# Mutating a minibinder against ribosomal protein bS16

The target was the bacterial small ribosomal subunit protein bS16.

Target sequence: MVIIRLARSGAKKNPYYFITVADERRPRDGAFIERLGFFNPTANGQEERLRIDLEKIDEWVSKGAQLSERVSALIKEAKLTPEEFAAKVEAKKAKAAAKKAALAEKLAKEARNCC

Starting binder sequence: SNNNNGSSSAAAEAKAALLKRLADRLVDLEEMLEDVDDGEEAEDIRRGIEITKRMIDRVLAAN

The predicted pose of the binder on its target:
């Protein structure tokens, strides 16, 4: 059975994945039929985080290829419209800002109570 | 040393600024962890979180 999955590459501290079409009986990081893109989970805003050839993915899926759970999530992210993606980014930024403010206040209070 | 005014405020501000930077880094690392699946990359991020927490503890204990 053919599966579209992530194959790990990159250094120990900097994981990097290729999105690959492979025989599911093969090792995850071994031989593959075709590379369809990449996913860099540690990418900064300067580095490209995700690139997927969606046309090729649709072709393989129409031929009966399976998608791993991780690849399915990445495809959903890649298919977001600019408006949907912007909303997701803003929600994540708001969540992060709230966490930073709460943690900063907690630590400031602890630093003052040290005396 | 001269301890009439202001010097304790400057030290407190420097400590608070360092804690703010560490807190921001901790939150950034936690968000990175949410973006990755389990595996070596998740372990690397968790290690960075642990190191950052230890640095925060050292700053809180120091004067």
């Amino acid at each position: 059975m053919v599966i579209i999955r992530l194959a790990r590459s990159g250094a120990k501290k900097n994981p990097y994945y290729f999105i690959t079409v492979a025989d599911e009986r093969r090792p995850r990081d071994g031989a593959f039929i075709e590379r369809l893109g990449f996913f860099n989970p540690t990418a900064n805003g300067q580095e490209e985080r995700l690139r997927i050839d969606l046309e090729k993915i649709d072709e393989w899926v129409s031929k009966g290829a399976q998608l791993s759970e991780r690849v399915s999530a990445l495809i959903k992210e890649a298919k977001l419209t600019p408006e949907e993606f912007a909303a997701k980014v803003e929600a994540k930024k708001a969540k992060a800002a709230a966490k930073k403010a709460a943690l900063a206040e907690k630590l400031a209070k602890e630093a003052r109570n040290c005396c | 040393s001269n301890n009439n005014n202001g010097s304790s405020s400057a030290a407190a501000e420097a400590k608070a600024a360092l804690l703010k930077r560490l807190a921001d880094r901790l939150v950034d690392l936690e968000e990175m962890l949410e973006d990755v699946d389990d595996g070596e990359e998740a372990e690397d991020i968790r290690r960075g979180i642990e190191i950052t927490k230890r640095m925060i503890d050292r700053v809180l204990a120091a004067n």

All structures and binding outcomes described here were computed, and none was measured experimentally.

## Round 1: p.Glu30Asp

This mutation shortened an acidic side chain in the binder's first helix. Glu30 had no assignable contacts, because the starting design could not be placed reliably on the target.

The modelled interface was essentially unchanged. The variant also lacked a dependable pose, and the starting design remained the template, the best design so far.

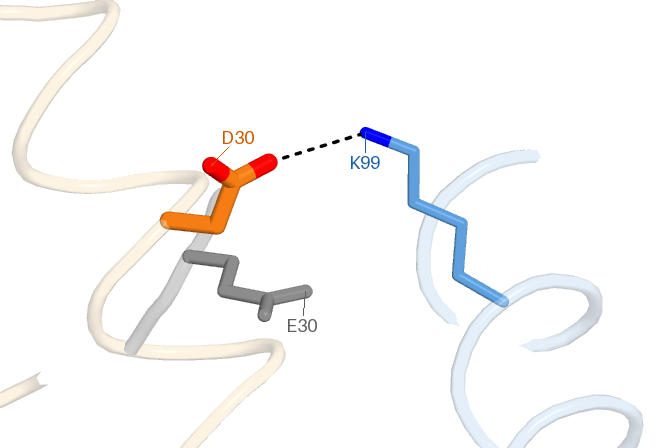
The site of p.Glu30Asp with target Lys99, showing the old side chain in gray, the new in orange and the target in blue. Throughout, dashed lines are the polar contacts of just the one model drawn; the text goes by what most predictions agree on, which may be fewer bonds.

## Round 2: p.Ala16Leu, p.Asp37Glu and p.Glu41Asp

These mutations fell in the binder's first helix, connecting loop and second helix, respectively. None of the original residues had defined partners.

The modelled interface improved greatly, and the variant became the template. Leu16 packed against target Ala108. Glu37 lay against target Leu6, Tyr17 and Arg70, with a backbone hydrogen bond to Tyr17. Asp41 packed and formed a salt bridge with target Arg8, and hydrogen-bonded to target Tyr17. Hydrophobic contact on a helix and polar anchoring on the strands may have fixed the pose together, but their shares could not be separated here.

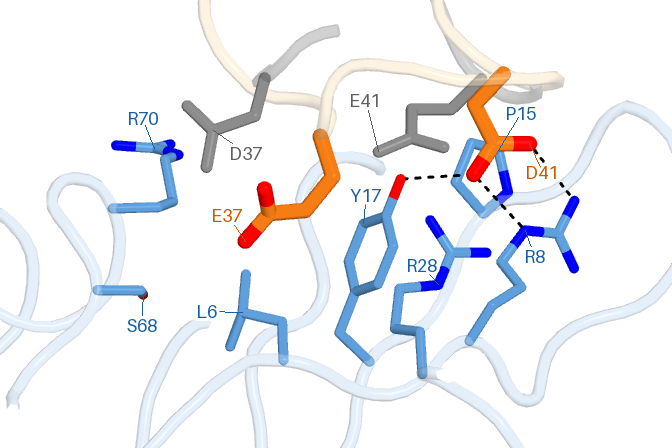
The p.Glu41Asp and p.Asp37Glu mutations with target Leu6, Arg8, Tyr17 and Arg70 among the surrounding residues.

## Round 3: p.Asp28Ile, p.Asp35Ala and p.Val36Ala

In the binder's first helix, Asp28 formed a salt bridge with target Lys100. Asp35 bridged to target Arg49, Arg70 and Lys92, made a backbone hydrogen bond to Arg70, and packed against Phe39 and Pro41. Loop residue Val36 rested on target Pro15 and Tyr17.

A large deterioration of the modelled interface followed, and no reliable pose remained. Removing carboxylates from a basic surface was a plausible cause, although the smaller side chain at 36 may have contributed.

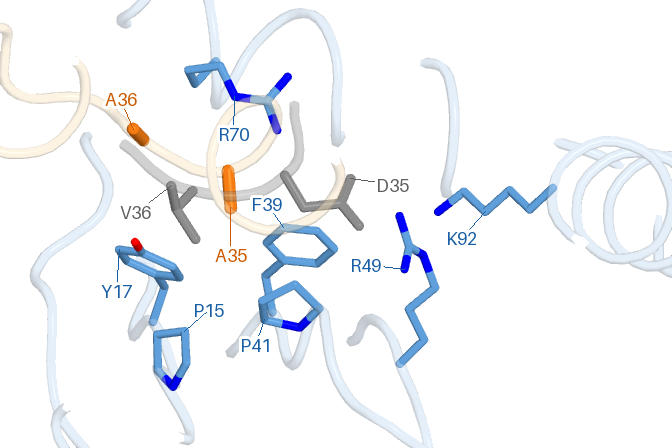
The p.Asp35Ala and p.Val36Ala mutations with target Pro15, Tyr17, Phe39, Arg49, Arg70 and Lys92.

## Round 4: p.Val27Trp, p.Asp35Trp and p.Val36Leu

All these replacements added bulk. Binder Val27 packed against target Lys99 and Lys100, Asp35 engaged the basic cluster of Arg49, Arg70 and Lys92, and Val36 touched target Pro15 and Tyr17.

The modelled interface deteriorated sharply. The binder's placement became uncertain, perhaps through both crowding and the loss of charge at 35.

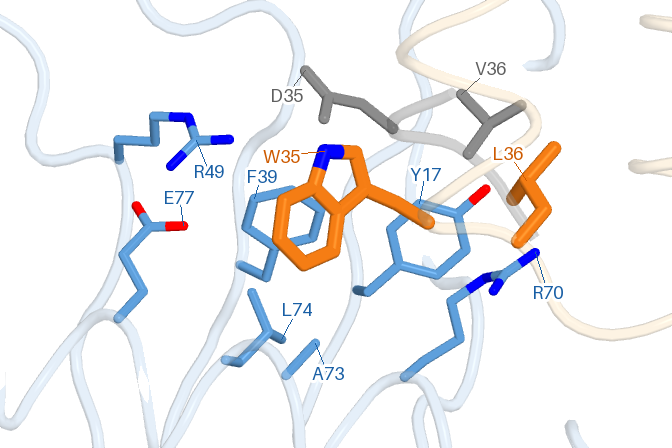
The p.Asp35Trp and p.Val36Leu mutations with target Tyr17, Phe39, Arg49 and Arg70.

## Round 5: p.Glu34Lys and p.Glu43Arg

Both mutations reversed a charge. Glu34, in the binder's first helix, only grazed target Arg70, while Glu43, in the second, had no consistent partner.

The pair improved the modelled interface and was carried forward. Arg43 still made no lasting contact, and Lys34 sat near the similarly charged target Lys99, so their own contacts did not explain the gain. Elsewhere, binder Glu31 gained a salt bridge to target Lys99, and Glu37 one to target Arg70, suggesting an indirect effect.

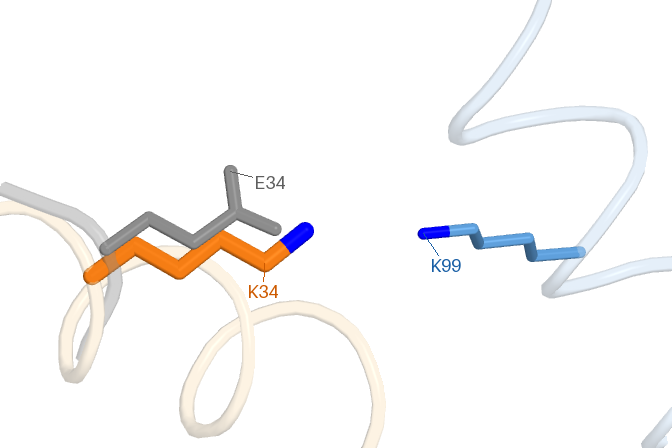
The p.Glu34Lys mutation with target Lys99.

## Round 6: p.Ala23Leu, p.Met32Arg and p.Lys34His

Along the binder's first helix, Ala23 packed against target Leu103 and Ala104, Met32 touched target Thr42, and Lys34 lay near target Lys99.

With these changes the modelled interface deteriorated severely, leaving no trustworthy pose. Leucine may have overfilled the space between the helices, and arginine brought positive charge toward a basic target, but no mutation could be blamed individually.

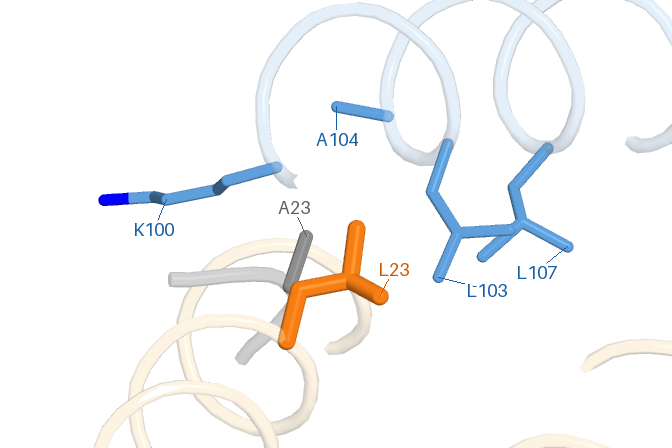
The p.Ala23Leu mutation with target Lys100, Leu103, Ala104 and Leu107.

## Round 7: p.Asp38Pro

Asp38, in the binder's loop, made only marginal contact with target Arg28.

Proline improved the modelled interface and entered the template. Residue 38 now formed a backbone hydrogen bond with target Arg28. Because proline restricts backbone rotation, it may have held the loop in a shape suited to that bond.

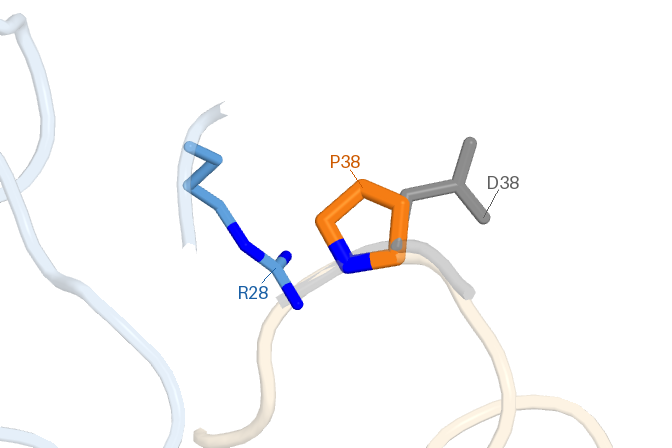
The p.Asp38Pro mutation with target Arg28.

## Round 8: p.Ala23Leu and p.Asp41Asn

Binder Ala23 faced target Leu103 and Ala104. Asp41 packed against target Arg8 and Pro15, with a salt bridge to Arg8 and a hydrogen bond to Tyr17.

The modelled interface deteriorated markedly, and the binder could no longer be positioned with confidence. Asparagine resembles aspartate in size but cannot form a salt bridge. That loss, crowding at 23, or both could have been responsible.

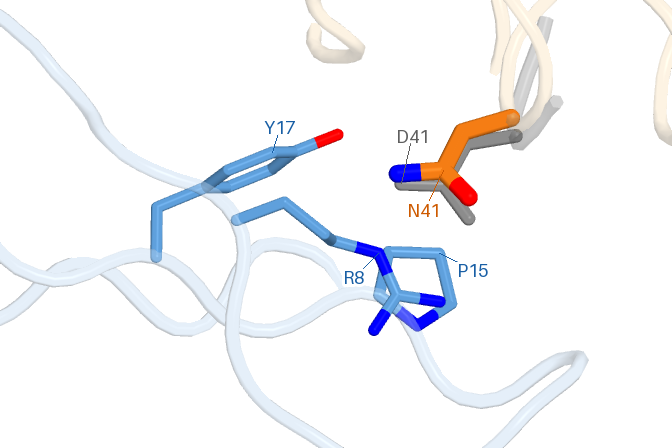
The p.Asp41Asn mutation with target Arg8, Pro15 and Tyr17, the variant overlaid on the earlier design's pose.

## Round 9: p.Lys20Phe, p.Asp35Arg and p.Glu40Asp

Binder Lys20, in the first helix, brushed target Ala104, and Glu40, in the second, brushed target Lys12. Asp35 packed on target Phe39 and bridged to the basic cluster.

The result was a steep deterioration of the modelled interface. Phe20 packed against target Ala104, but binder Ala23 lost that contact, and Asp40 had no stable partner. Arg35 forfeited the salt bridges and lay near target Lys92, making charge reversal a likely, though not isolated, cause.

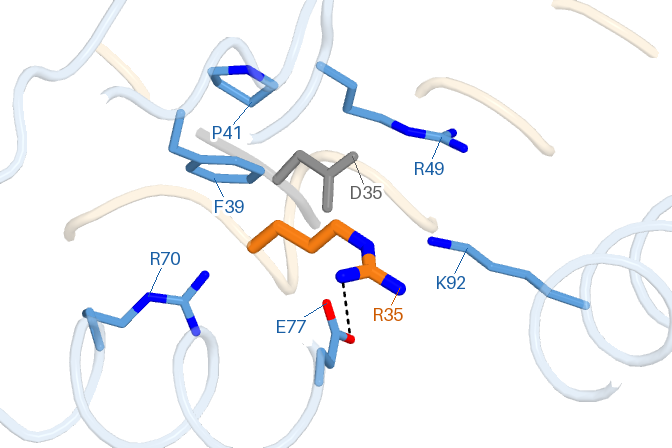
The p.Asp35Arg mutation with target Phe39, Arg49, Arg70 and Lys92.

## Round 10: p.Asp41Glu

This mutation lengthened the binder's Asp41, which engaged target Arg8, Pro15 and Tyr17, by a methylene group.

The modelled interface deteriorated greatly. Glu41 kept only the hydrogen bond to target Tyr17. Although binder Glu37 gained packing on target Arg70, Asp35 lost target Phe39 and Arg49, and Val36 lost target Pro15. The site apparently required a carboxylate at aspartate's reach, with extra length disturbing the neighbouring loop.

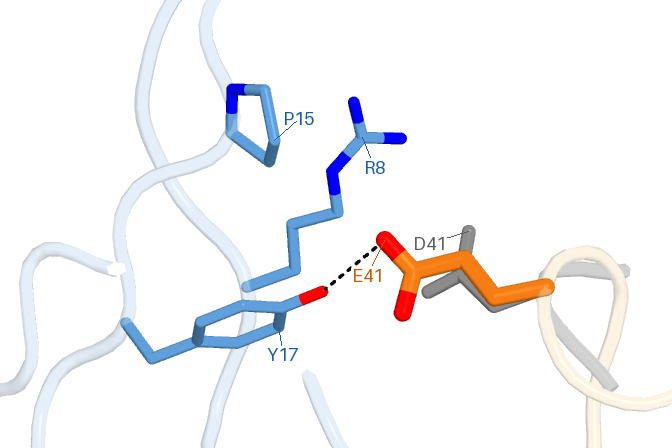
The p.Asp41Glu mutation with target Arg8, Pro15 and Tyr17.

## Round 11: p.Val27Asn and p.Glu37Gln

Binder Val27 lay against target Lys99 and Lys100. Glu37 packed on target Leu6 and Tyr17, with a backbone hydrogen bond to the latter.

Together the mutations caused the modelled interface to deteriorate heavily, and no credible pose survived. Asparagine probably suited the lysines' hydrocarbon stems less than valine did, while glutamine removed a negative charge near target Arg70. Either might have mattered.

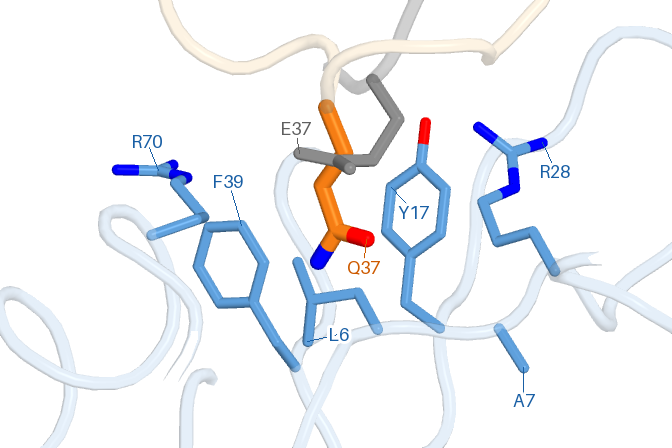
The p.Glu37Gln mutation with target Leu6, Tyr17 and Arg70, the variant overlaid on the earlier design's pose.

## Round 12: p.Asp35Glu

Binder Asp35 packed on target Phe39, formed salt bridges with Arg49, Arg70 and Lys92, and made a backbone hydrogen bond to Arg70.

The modelled interface improved, and this variant became the template. Glu35 preserved the salt bridges and hydrogen bond but no longer packed on target Phe39. With no new contact to explain the gain, the longer side chain may simply have reached the basic cluster more easily.

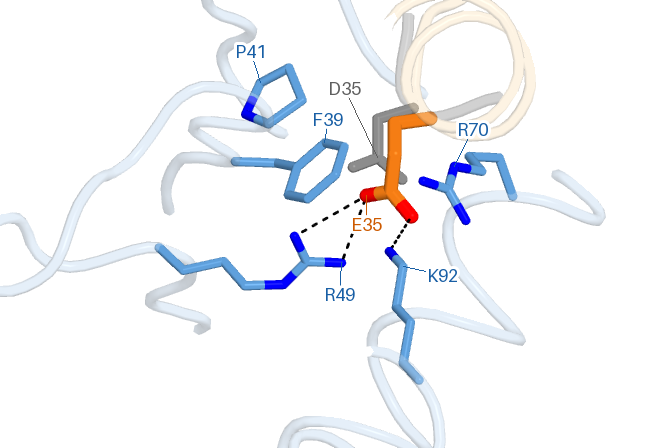
The p.Asp35Glu mutation with target Phe39, Arg49, Arg70 and Lys92.

## Round 13: p.Leu19Val

Leu19, in the binder's first helix, packed against target Leu107.

With valine, the modelled interface deteriorated. The contact persisted, so the cause was not obvious. Valine is shorter and less favourable in helices, and may have supported this hydrophobic patch less well.

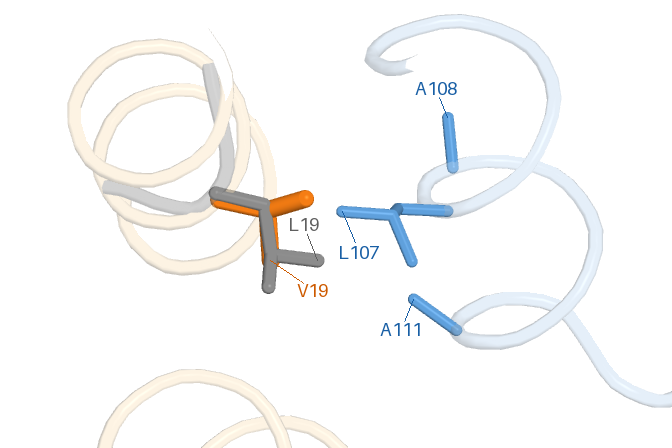
The p.Leu19Val mutation with target Leu107, Ala108 and Ala111.

## Round 14: p.Ile56Gln

Ile56 reached target Leu107 from the binder's second helix.

Its replacement brought a large deterioration of the modelled interface. Gln56 made no sustained target contact, presumably because a polar amide was a poor partner for leucine.

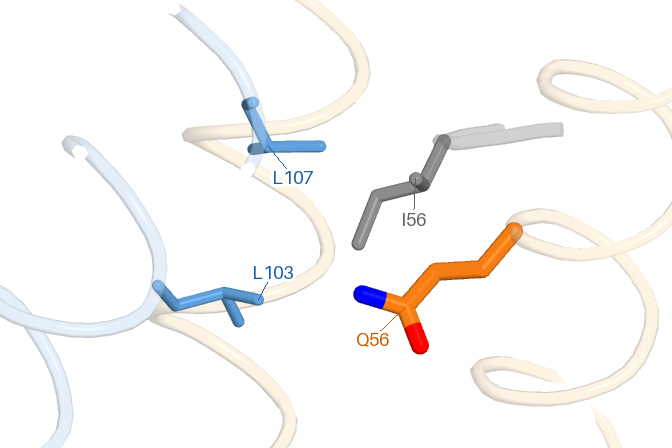
The p.Ile56Gln mutation with target Leu103 and Leu107.

## Round 15: p.Val27Trp

Tryptophan was now introduced alone in place of binder Val27, which packed against target Lys99 and Lys100.

The modelled interface deteriorated drastically, with no dependable pose. The indole ring was probably too large for the space beside the target helix. This mutation might therefore have sufficed to cause the loss in round 4.

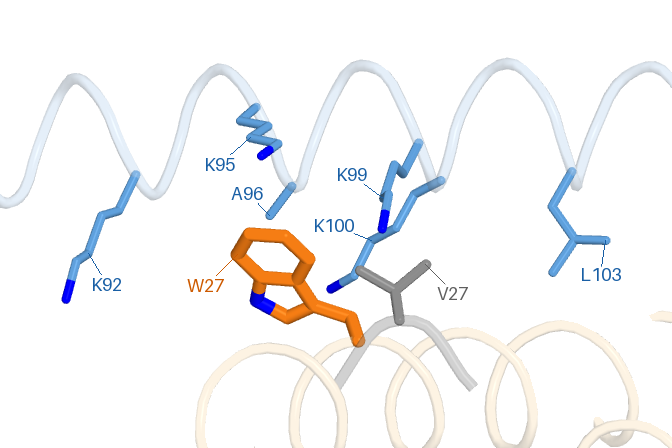
The p.Val27Trp mutation with target Ala96, Lys99, Lys100 and Leu103.

## Round 16: p.Lys34Arg

This mutation kept the positive charge of binder Lys34, which lay near target Lys99.

The modelled interface deteriorated greatly. Arg34 remained near that lysine, and binder Glu37 gained packing on target Arg70. However, binder Glu31 lost its salt bridge to target Lys99, and Met32 lost target Pro41 and Thr42. The bulkier guanidinium group may have displaced its neighbours, and positive charge alone was evidently insufficient here.

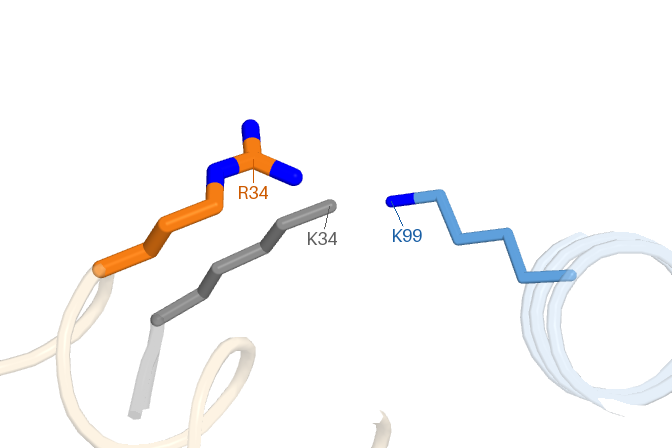
The p.Lys34Arg mutation with target Lys99.

## Round 17: p.Ala23Pro and p.Asp41Glu

Binder Ala23 packed against target Leu103 and Ala104, while Asp41 engaged target Arg8, Pro15 and Tyr17.

The modelled interface again deteriorated severely, and the pose became unreliable. Glu41 alone had been damaging in round 10, and proline may have compounded this by distorting the first helix.

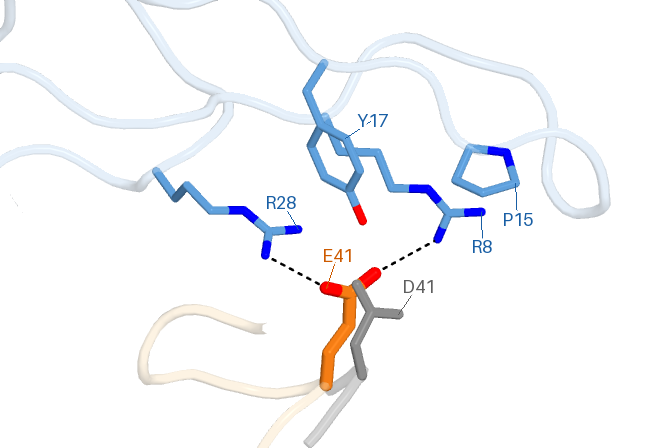
The p.Asp41Glu mutation with target Arg8, Pro15, Tyr17 and Arg28.

## The resulting design

The best design was the template from round 12, carrying p.Ala16Leu, p.Glu34Lys, p.Asp35Glu, p.Asp37Glu, p.Asp38Pro, p.Glu41Asp and p.Glu43Arg. Its modelled interface was confidently placed and greatly improved over the start.

Final binder sequence: SNNNNGSSSAAAEAKLALLKRLADRLVDLEEMLKEVEPGEDARDIRRGIEITKRMIDRVLAAN

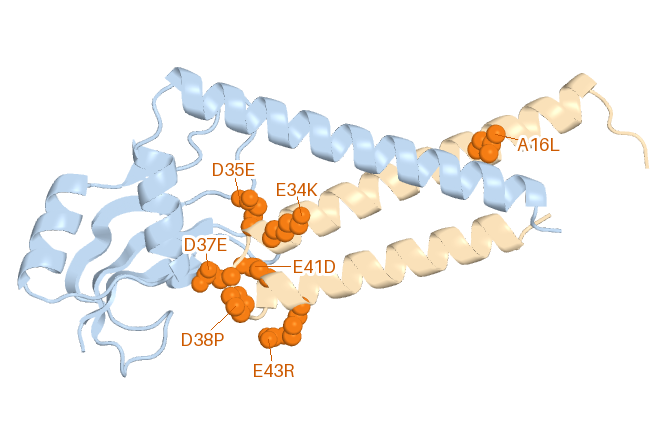
The final complex, with the target in pale blue, the binder in pale orange and side chains differing from the start as orange spheres.

## What the predictions favoured

On the target's basic surface, the predictions favoured acidic side chains of particular lengths: glutamate at binder position 35 for target Arg49, Arg70 and Lys92, and aspartate at 41 for target Arg8 and Tyr17. Binder Asp28 and Glu31 paired with target Lys100 and Lys99. In the binder's loop, Val36 and Glu37 covered target Pro15, Leu6 and Tyr17, and proline was preferred at 38, beside target Arg28.

Along the target helix from Lys99 to Ala111, the predictions favoured nonpolar packing. Binder Leu19 and Ile56 met target Leu107, supported by Leu16, Leu26 and Leu60 of the binder, while its compact Ala23 and Val27 lay close against the helix.

Single mutations argued against valine at binder position 19, tryptophan at 27, arginine in place of lysine at 34, glutamate at 41 and glutamine at 56. Enlarging Ala23, placing proline there, or removing the negative charge at 28, 35, 37 or 41 also appeared unfavourable, although these changes were only modelled in combination with others.